A phenylalanine on one helix of a pentatricopeptide repeat-containing protein from Pentapetalae marked the middle of the target site. Leucine, valine and isoleucine side chains formed a nonpolar patch around it, with charged residues at the rim.

The target sequence was: MAARTLFKWSNKITTSQVERLLRAEKDVQKALRIFDSATAEYSNGYKHDRSTFHIMISKLLSANQFRPAEEMLSRMKVEKCRITEDIFLAICMAYGRVHRPEETIRVFRAMDGFDCQPTDRSFVTVLSESRYSPTRAG

The starting design, a 72-residue minibinder, was: MDREFKRALRRLNRRMRKLRRLYREVAADLLGAPGGGDEDTIREIKELRELLKQFERRQTRKLVKKFRKAAA

Predicted complex (target, then binder):
Amino acid sequence: MAARTLFKWSNKITTSQVERLLRAEKDVQKALRIFDSATAEYSNGYKHDRSTFHIMISKLLSANQFRPAEEMLSRMKVEKCRITEDIFLAICMAYGRVHRPEETIRVFRAMDGFDCQPTDRSFVTVLSESRYSPTRAG
Amino acid sequence: MDREFKRALRRLNRRMRKLRRLYREVAADLLGAPGGGDEDTIREIKELRELLKQFERRQTRKLVKKFRKAAA
């Protein structure tokens, strides 16, 4: 495991810089190291915004690292970062891809605790991702 | 004003009918699948139904509140 000190910020850190680096990085572990390195800059006035959290969550979900993605969502709440419907739906859809509807329902239930009100779109997503699919799964 | 409320209520009812139809399709698929009668599947179907009922109630309350406020 490489130490966090392997990544160095060459300029004053901004959320735009972090977003660009995260989007460009295809390896989820390297992306997480970038994200954590930026977190270390909180002492220098940097703070992740909703977009940097969302990009990192999306990368974790794409790598099927569901617990880390949900921990990141909980961190958004602790840091009082605004959480919107699209992050919840991304998690719901990711659980749907791996045929875990019980987790999709659990995440949908959690929206209210994050002051995020479900919409018709939220329900269509949860229902569609709960649907039985007998094909393709490995 | 009363007309506007009735139109909004009809629109809400159409939205809820669409969600109920999708719920029924999903429940039927789950019941017809392998393991459809087990406790986990039945619990999931009931949980989805309860969530839909809660959503419908919340949407109705929002609509009523909106038109009460506008009438004041």

Residues numbered above 100 here belong to the target, and all others to the binder. The binder's first helix laid Leu19 on that phenylalanine, Phe123, and Leu22 on Val124 and Leu127. Its second helix contributed Leu48, Leu51, Leu52 and Phe55. All structures and changes in binding were computed, and none was checked by experiment.

With Q54E and K62R, predicted binding improved over the starting design. Neither position, both on the second helix, had held a steady contact. Glu54 now formed a salt bridge with the target's Arg109, while Arg62 lay against Gln117 and hydrogen-bonded to it. The binder's Glu44 also gained a hydrogen bond to Ser130. Either mutation could have helped by engaging the polar rim, and both entered the running best.

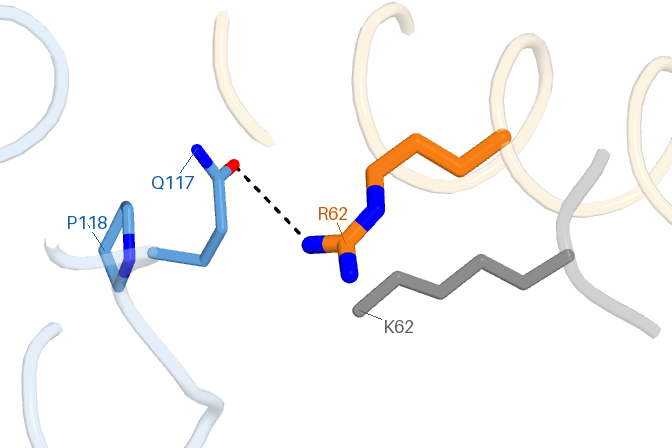
K62R is shown near Gln117 and Pro118, with the old side chain gray, the new one orange and target residues blue. Only one of the repeated predictions is pictured each time, with dashes for its possible hydrogen bonds; only those that persist from model to model count as bonds in the text.

R15I, L19Q and E25Q were predicted to leave the binder holding the target far less tightly. On the first helix, Arg15 had paired with Asp120, Leu19 had covered Phe123, and Glu25 had paired with Arg131. No reliable pose emerged. Removing two complementary charges while making a nonpolar contact polar was plausibly too much at once, and the mutations were dropped.

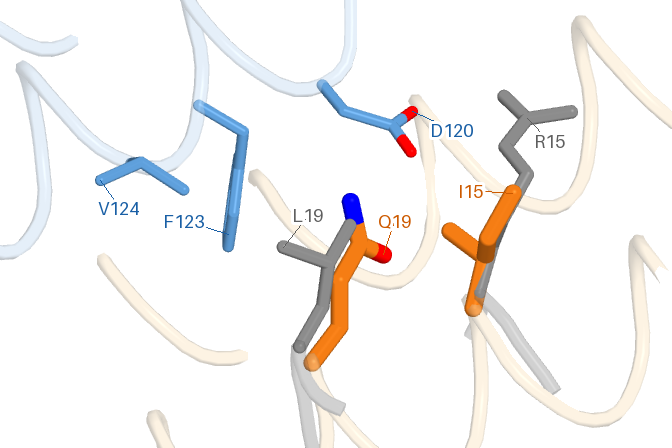
L19Q and R15I are overlaid on the earlier pose beside the target's Asp120, Phe123 and Val124.

When L22F and K65E were made, modelled binding improved. Phe22 touched Val124 and Leu127 just as leucine had, and position 65 had no lasting contact before or after. The larger ring may have covered the nonpolar surface more fully, although the contacts did not establish a cause. This design became the running best.

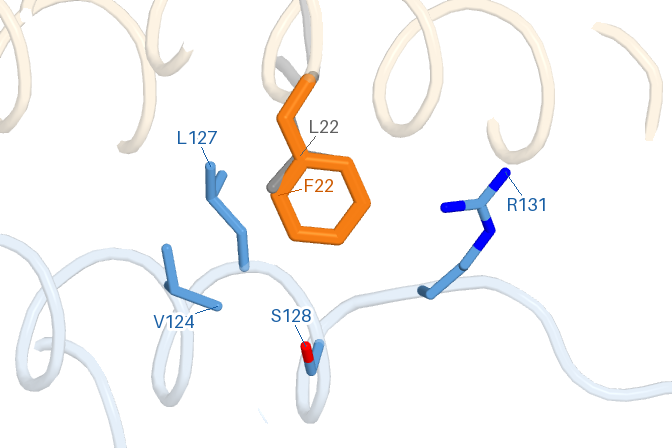
L22F is shown with the target's Val124, Leu127, Ser128 and Arg131.

Our model suggested that E47A and E54A hindered recognition of the target. Both second-helix glutamates had formed salt bridges with Arg109, and Glu47 had also rested on Ile105. Ala47 hardly reached either residue, and Ala54 made no steady contact. Leaving Arg109 without these acidic partners was the likely cost, so both glutamates stayed.

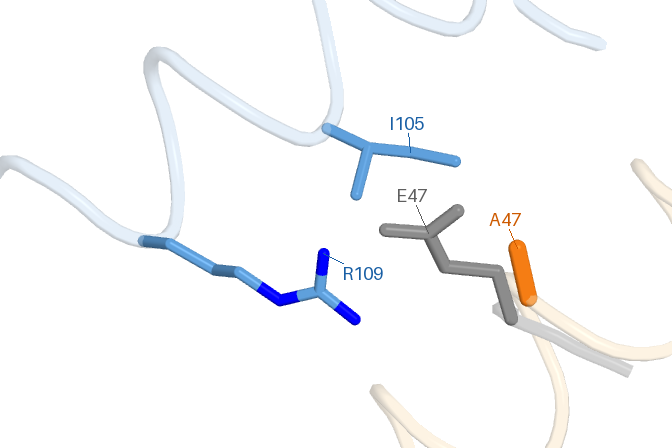
E47A is shown with the target's Ile105 and Arg109.

Introducing L19K and L51E sharply lowered predicted affinity, and the binder could not be placed with confidence. Both leucines had touched Phe123, with Leu51 also reaching Ile105, Phe108 and Arg109. Burying a charge means stripping away its water, a penalty that may explain why this pair did not displace the running best.

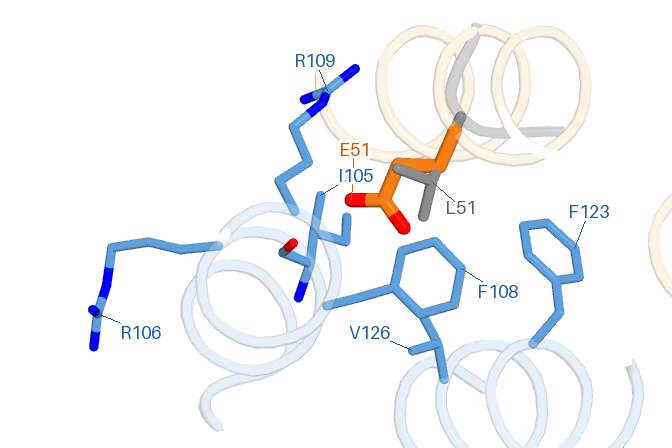
L51E is overlaid on the earlier pose among the target's Ile105, Arg106, Phe108, Arg109, Phe123 and Val126.

In the case of L52S and F55L, computed binding suffered greatly. Leu52 had leaned on Phe123, while Phe55 had spread across Phe108, Pro118, Thr119 and Asp120. The design gave no dependable pose and was set aside. Both replacements were smaller, and serine was polar, so the second helix presumably offered too little nonpolar surface.

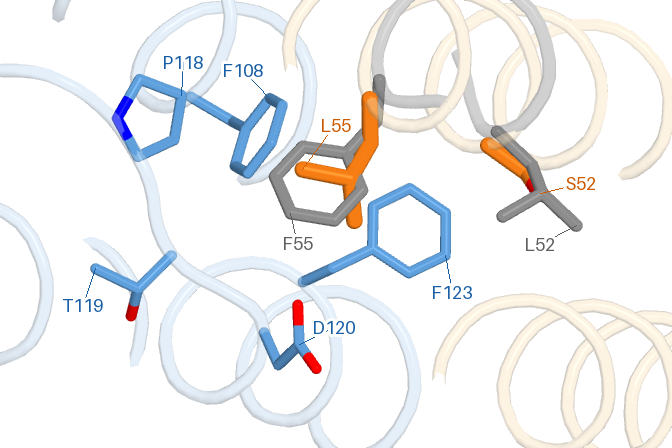
F55L and L52S are overlaid on the earlier pose with the target's Phe108, Pro118, Thr119, Asp120 and Phe123.

L48E and E54Q probably left binding much weaker, according to the prediction. Leu48 had sat against Ile105 and Leu127, and Glu54 had paired with Arg109. The new pose was uncertain, but a carboxylate would suit those two hydrocarbon side chains poorly, and neutral glutamine could not preserve a salt bridge. Neither mutation was kept.

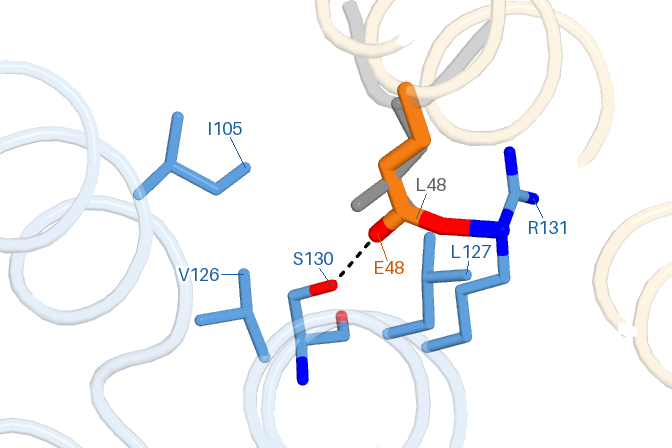
L48E is shown with the target's Ile105, Val126, Leu127, Ser130 and Arg131.

Once F22V, D29Q and L48Y were made, predicted binding was severely compromised. Val22 still reached Leu127 but lost Val124. Gln29 replaced a salt bridge to Arg131 with a hydrogen bond and packing, and the binder's Glu25 lost its bridge to the same arginine. Tyr48 retained Ile105 and Leu127 and added Ser130. Reduced coverage, weaker charge pairing or tyrosine's bulk could each have contributed, and the running best stood.

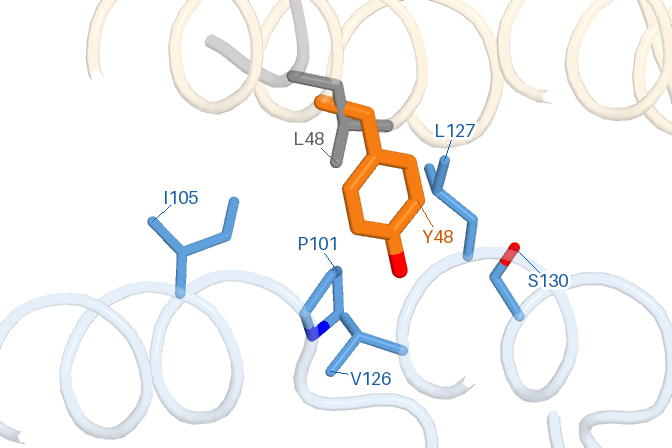
L48Y is shown with the target's Pro101, Ile105, Val126, Leu127 and Ser130.

The model indicated that E44L, R58M and K69R enhanced recognition of the target. Along the second helix, Leu44 kept the contact that glutamate had made with Pro101, and position 58 moved from Asp112 to Pro118. Position 69 remained without a steady partner. Nonpolar side chains plausibly suited the two proline rings, although no mutation was tested alone. All three were carried forward.

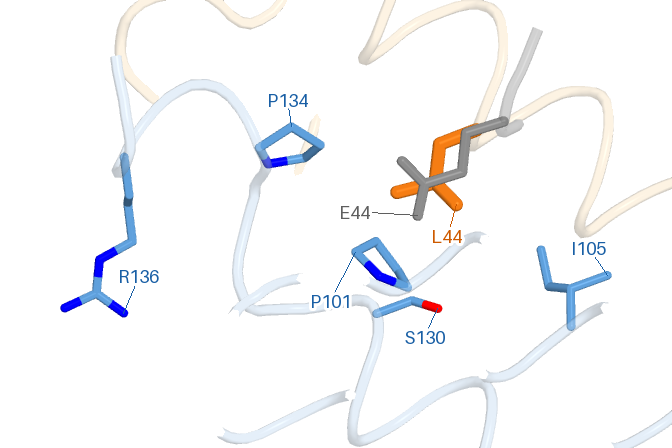
E44L is shown with the target's Pro101, Ile105, Ser130, Pro134 and Arg136.

Introducing E50K and E54D kept predicted affinity about level. The shorter Asp54 still formed a salt bridge with Arg109. Lys50 brought a positive charge near that arginine, which Glu50 had only grazed, and the binder's Glu47 lost its bridge. One acidic partner may have sufficed in this setting, but the design was not adopted.

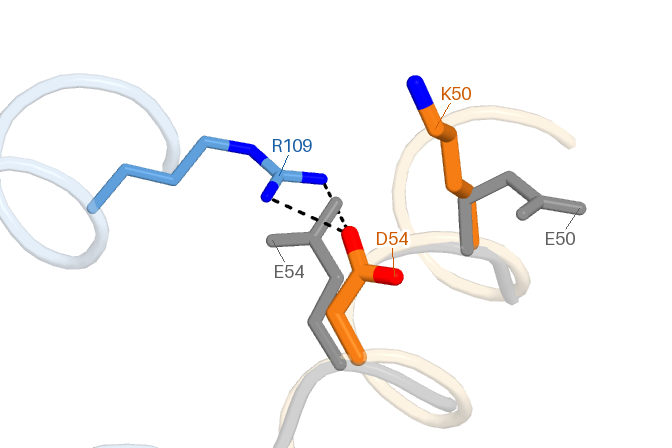
E54D and E50K are shown with the target's Arg109.

As for F22L and L48V, modelled binding was essentially unaffected, and the running best remained. Leu22 retained Val124 and Leu127, while Val48 kept Ile105 and exchanged Leu127 and Ser130 for Phe123. Elsewhere, Leu51 gained Val126, Phe55 lost Phe123, and Gln59 lost a hydrogen bond to the backbone of Pro118. The core seemed able to repack around smaller nonpolar residues, so a ring at position 22 was apparently not essential.

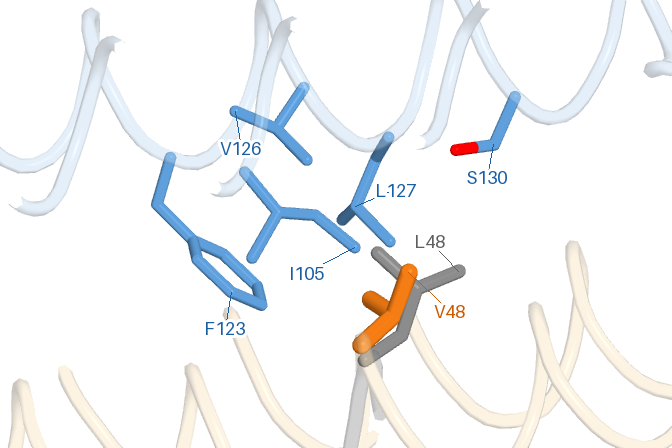
L48V is shown with the target's Ile105, Phe123, Val126, Leu127 and Ser130.

E25R, E54Q and F55R were predicted to loosen binding greatly. Glu25 had only brushed Arg131, but Glu54 had paired with Arg109, and Phe55 had nestled among Phe108, Pro118, Thr119, Asp120 and Phe123. No trustworthy pose was found, and the design was discarded. Losing the ring and making the binder more positive near two target arginines were both plausible causes.

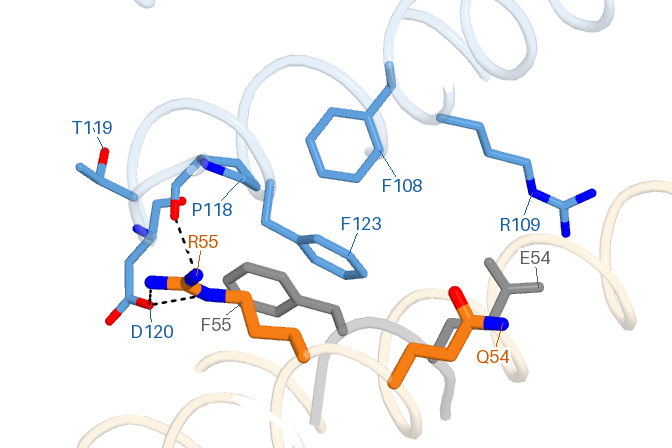
F55R and E54Q are shown with the target's Phe108, Arg109, Pro118, Thr119, Asp120 and Phe123.

When R15H and L30S were made, computed binding was badly compromised. These first-helix positions gave up, respectively, a salt bridge to Asp120 and packing against Arg131. The binder shifted, so that Leu19 left Phe123 and Phe22 left Val124 and Leu127. New contacts, including Leu52 on Leu127, apparently did not compensate. Arg15 and Leu30 may have held the helix in register, and both were retained.

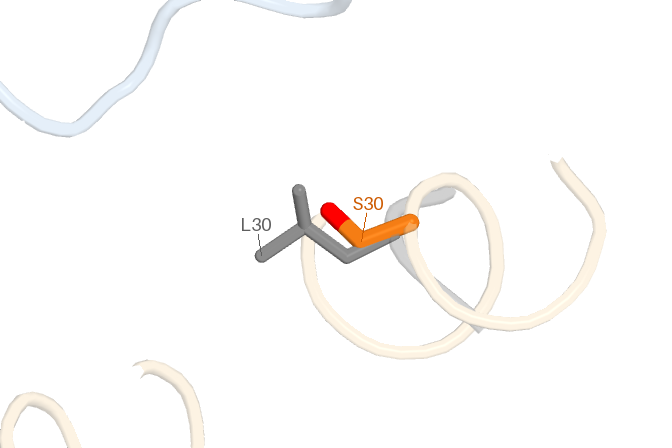
L30S is shown with the old binder laid onto the new pose and no target residue near enough to draw.

Our model suggested that P34R and E50D had little effect on recognition. Position 34, in the loop between the helices, had no steady contact in either form, and position 50 still only skimmed Arg109. The binder's Asp29 gained some packing against Arg131. Both mutations were probably too peripheral to matter, and neither was kept.

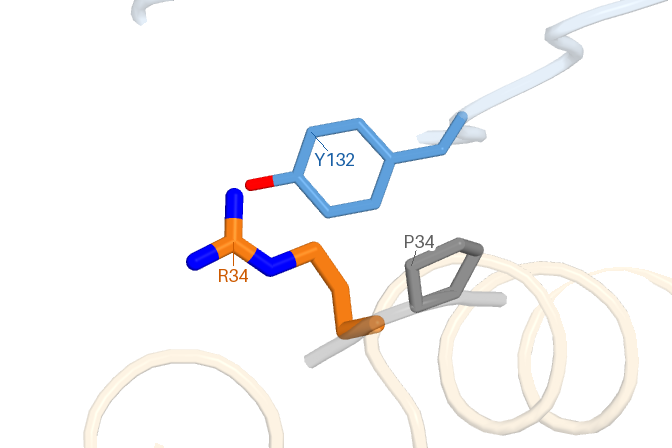
P34R is shown with the target's Tyr132.

Introducing E25A and R62Q roughly preserved expected affinity. Position 25 scarcely met Arg131 before or after, so its charge seemed dispensable at this stage. Gln62 hydrogen-bonded to Gln117 where arginine had lain against it, apparently an even exchange. The running best was unchanged.

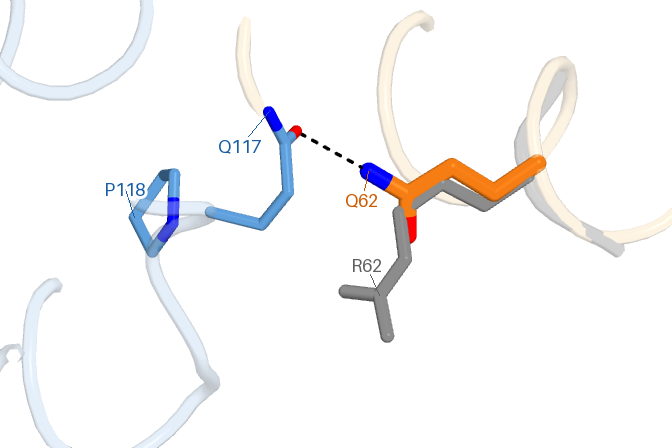
R62Q is shown with the target's Gln117 and Pro118.

With the loop mutations G35Y and D38T, predicted binding stayed about the same. Tyr35 reached the target's Tyr132, where glycine had made no steady contact, and Thr38 lost aspartate's faint touch on Thr135. An aromatic contact from a potentially mobile loop may have been worth little, and the original loop stayed.

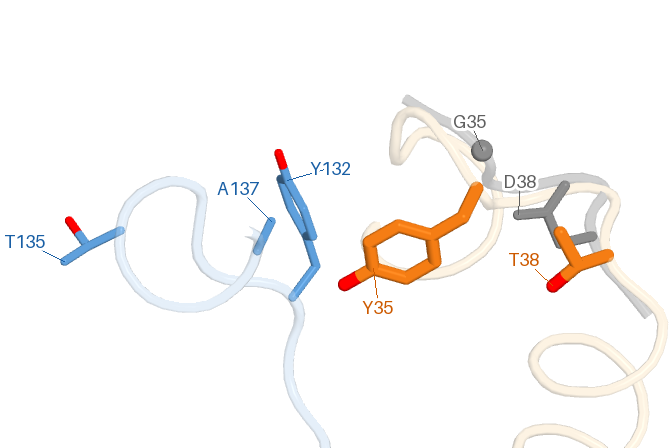
G35Y and D38T are shown with the target's Tyr132, Thr135 and Ala137.

L19K, E47L and L52M probably left the binder holding about as tightly in the model. Lys19 kept the contact with Phe123, added Val124 and formed a salt bridge with Asp120, as suits a hydrocarbon stem with a charged tip. Met52 stayed on Phe123. Leu47 gave up the bridge to Arg109 but touched Glu102 and Ile105, while the binder's Arg43 paired with Glu102. Though not adopted, this design suggested that L51E had been the more damaging partner in the earlier pairing with L19K.

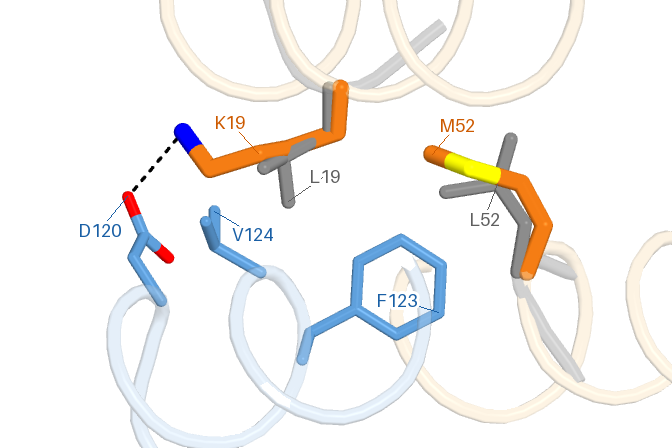
L19K and L52M are shown with the target's Asp120, Phe123 and Val124.

After F22E, D29R and F55T were made, predicted binding fell steeply. Glu22 hardly reached Val124 and Leu127, and Thr55 kept only glancing contact with Phe108 and Phe123. Arg29 placed a positive charge against Arg131, where aspartate had formed a salt bridge. Lost packing on both helices probably combined with repulsion, and the design was rejected.

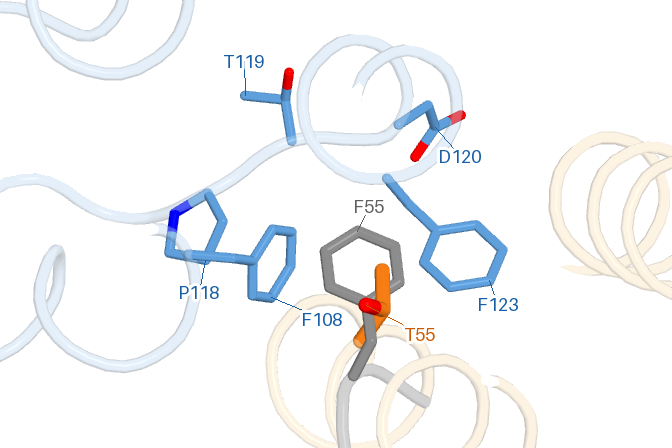
F55T is shown with the target's Phe108, Pro118, Thr119, Asp120 and Phe123.

The model suggested that E47D and L52M did not appreciably affect recognition. The shorter Asp47 drew back from Ile105 and Arg109, Met52 preserved the contact with Phe123, and Gln59 lost its hydrogen bond to Pro118. Methionine seemed a fair substitute for leucine, and Glu54 may have satisfied Arg109 alone. Neither mutation was carried forward.

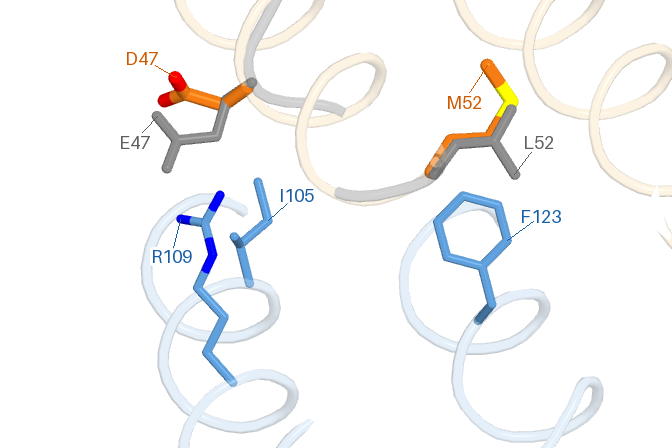
E47D and L52M are shown with the target's Ile105, Arg109 and Phe123.

The best design overall therefore carried L22F, E44L, Q54E, R58M, K62R, K65E and K69R. It was predicted to bind far better than the starting design, through a confidently modelled interface.

Its sequence was: MDREFKRALRRLNRRMRKLRRFYREVAADLLGAPGGGDEDTIRLIKELRELLKEFERMQTRRLVEKFRRAAA

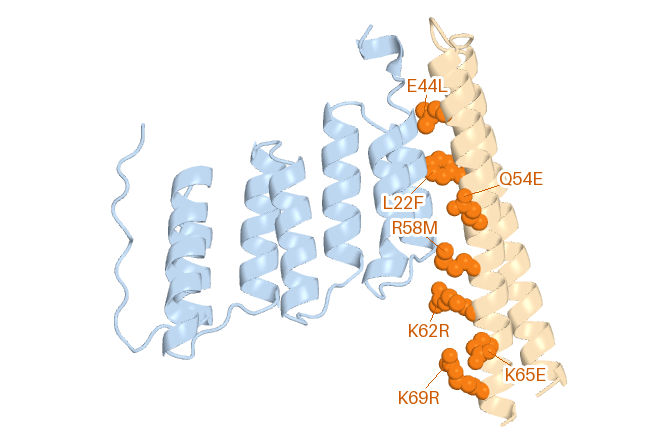
The final complex is shown with the target pale blue, the binder pale orange and side chains that differ from the start as orange spheres.

The predictions favored a nonpolar face over the target's Ile105, Phe108, Phe123, Val124 and Leu127, built from binder positions 19, 22, 48, 51, 52 and 55. Leucine at 51 and phenylalanine at 55 were present in every design that fared well. In the combinations tried, position 22 accepted phenylalanine or leucine, 48 leucine or valine, 52 leucine or methionine, and 19 leucine or a lysine able to reach Asp120. Nonpolar residues at 44 and 58, facing the target's prolines, accompanied a further gain.

At the rim, the predictions favored complementary charges: Arg15 opposite Asp120, Asp29 opposite Arg131 with Leu30 alongside, and an acid at 54, supported by Glu47, opposite Arg109. Arginine or glutamine at 62 suited Gln117, while the loop mutations made little difference. The combinations to avoid, by these predictions, put acids at core positions 22, 48 or 51, removed the ring at 55, stripped several rim contacts together, or set a positive charge at 29.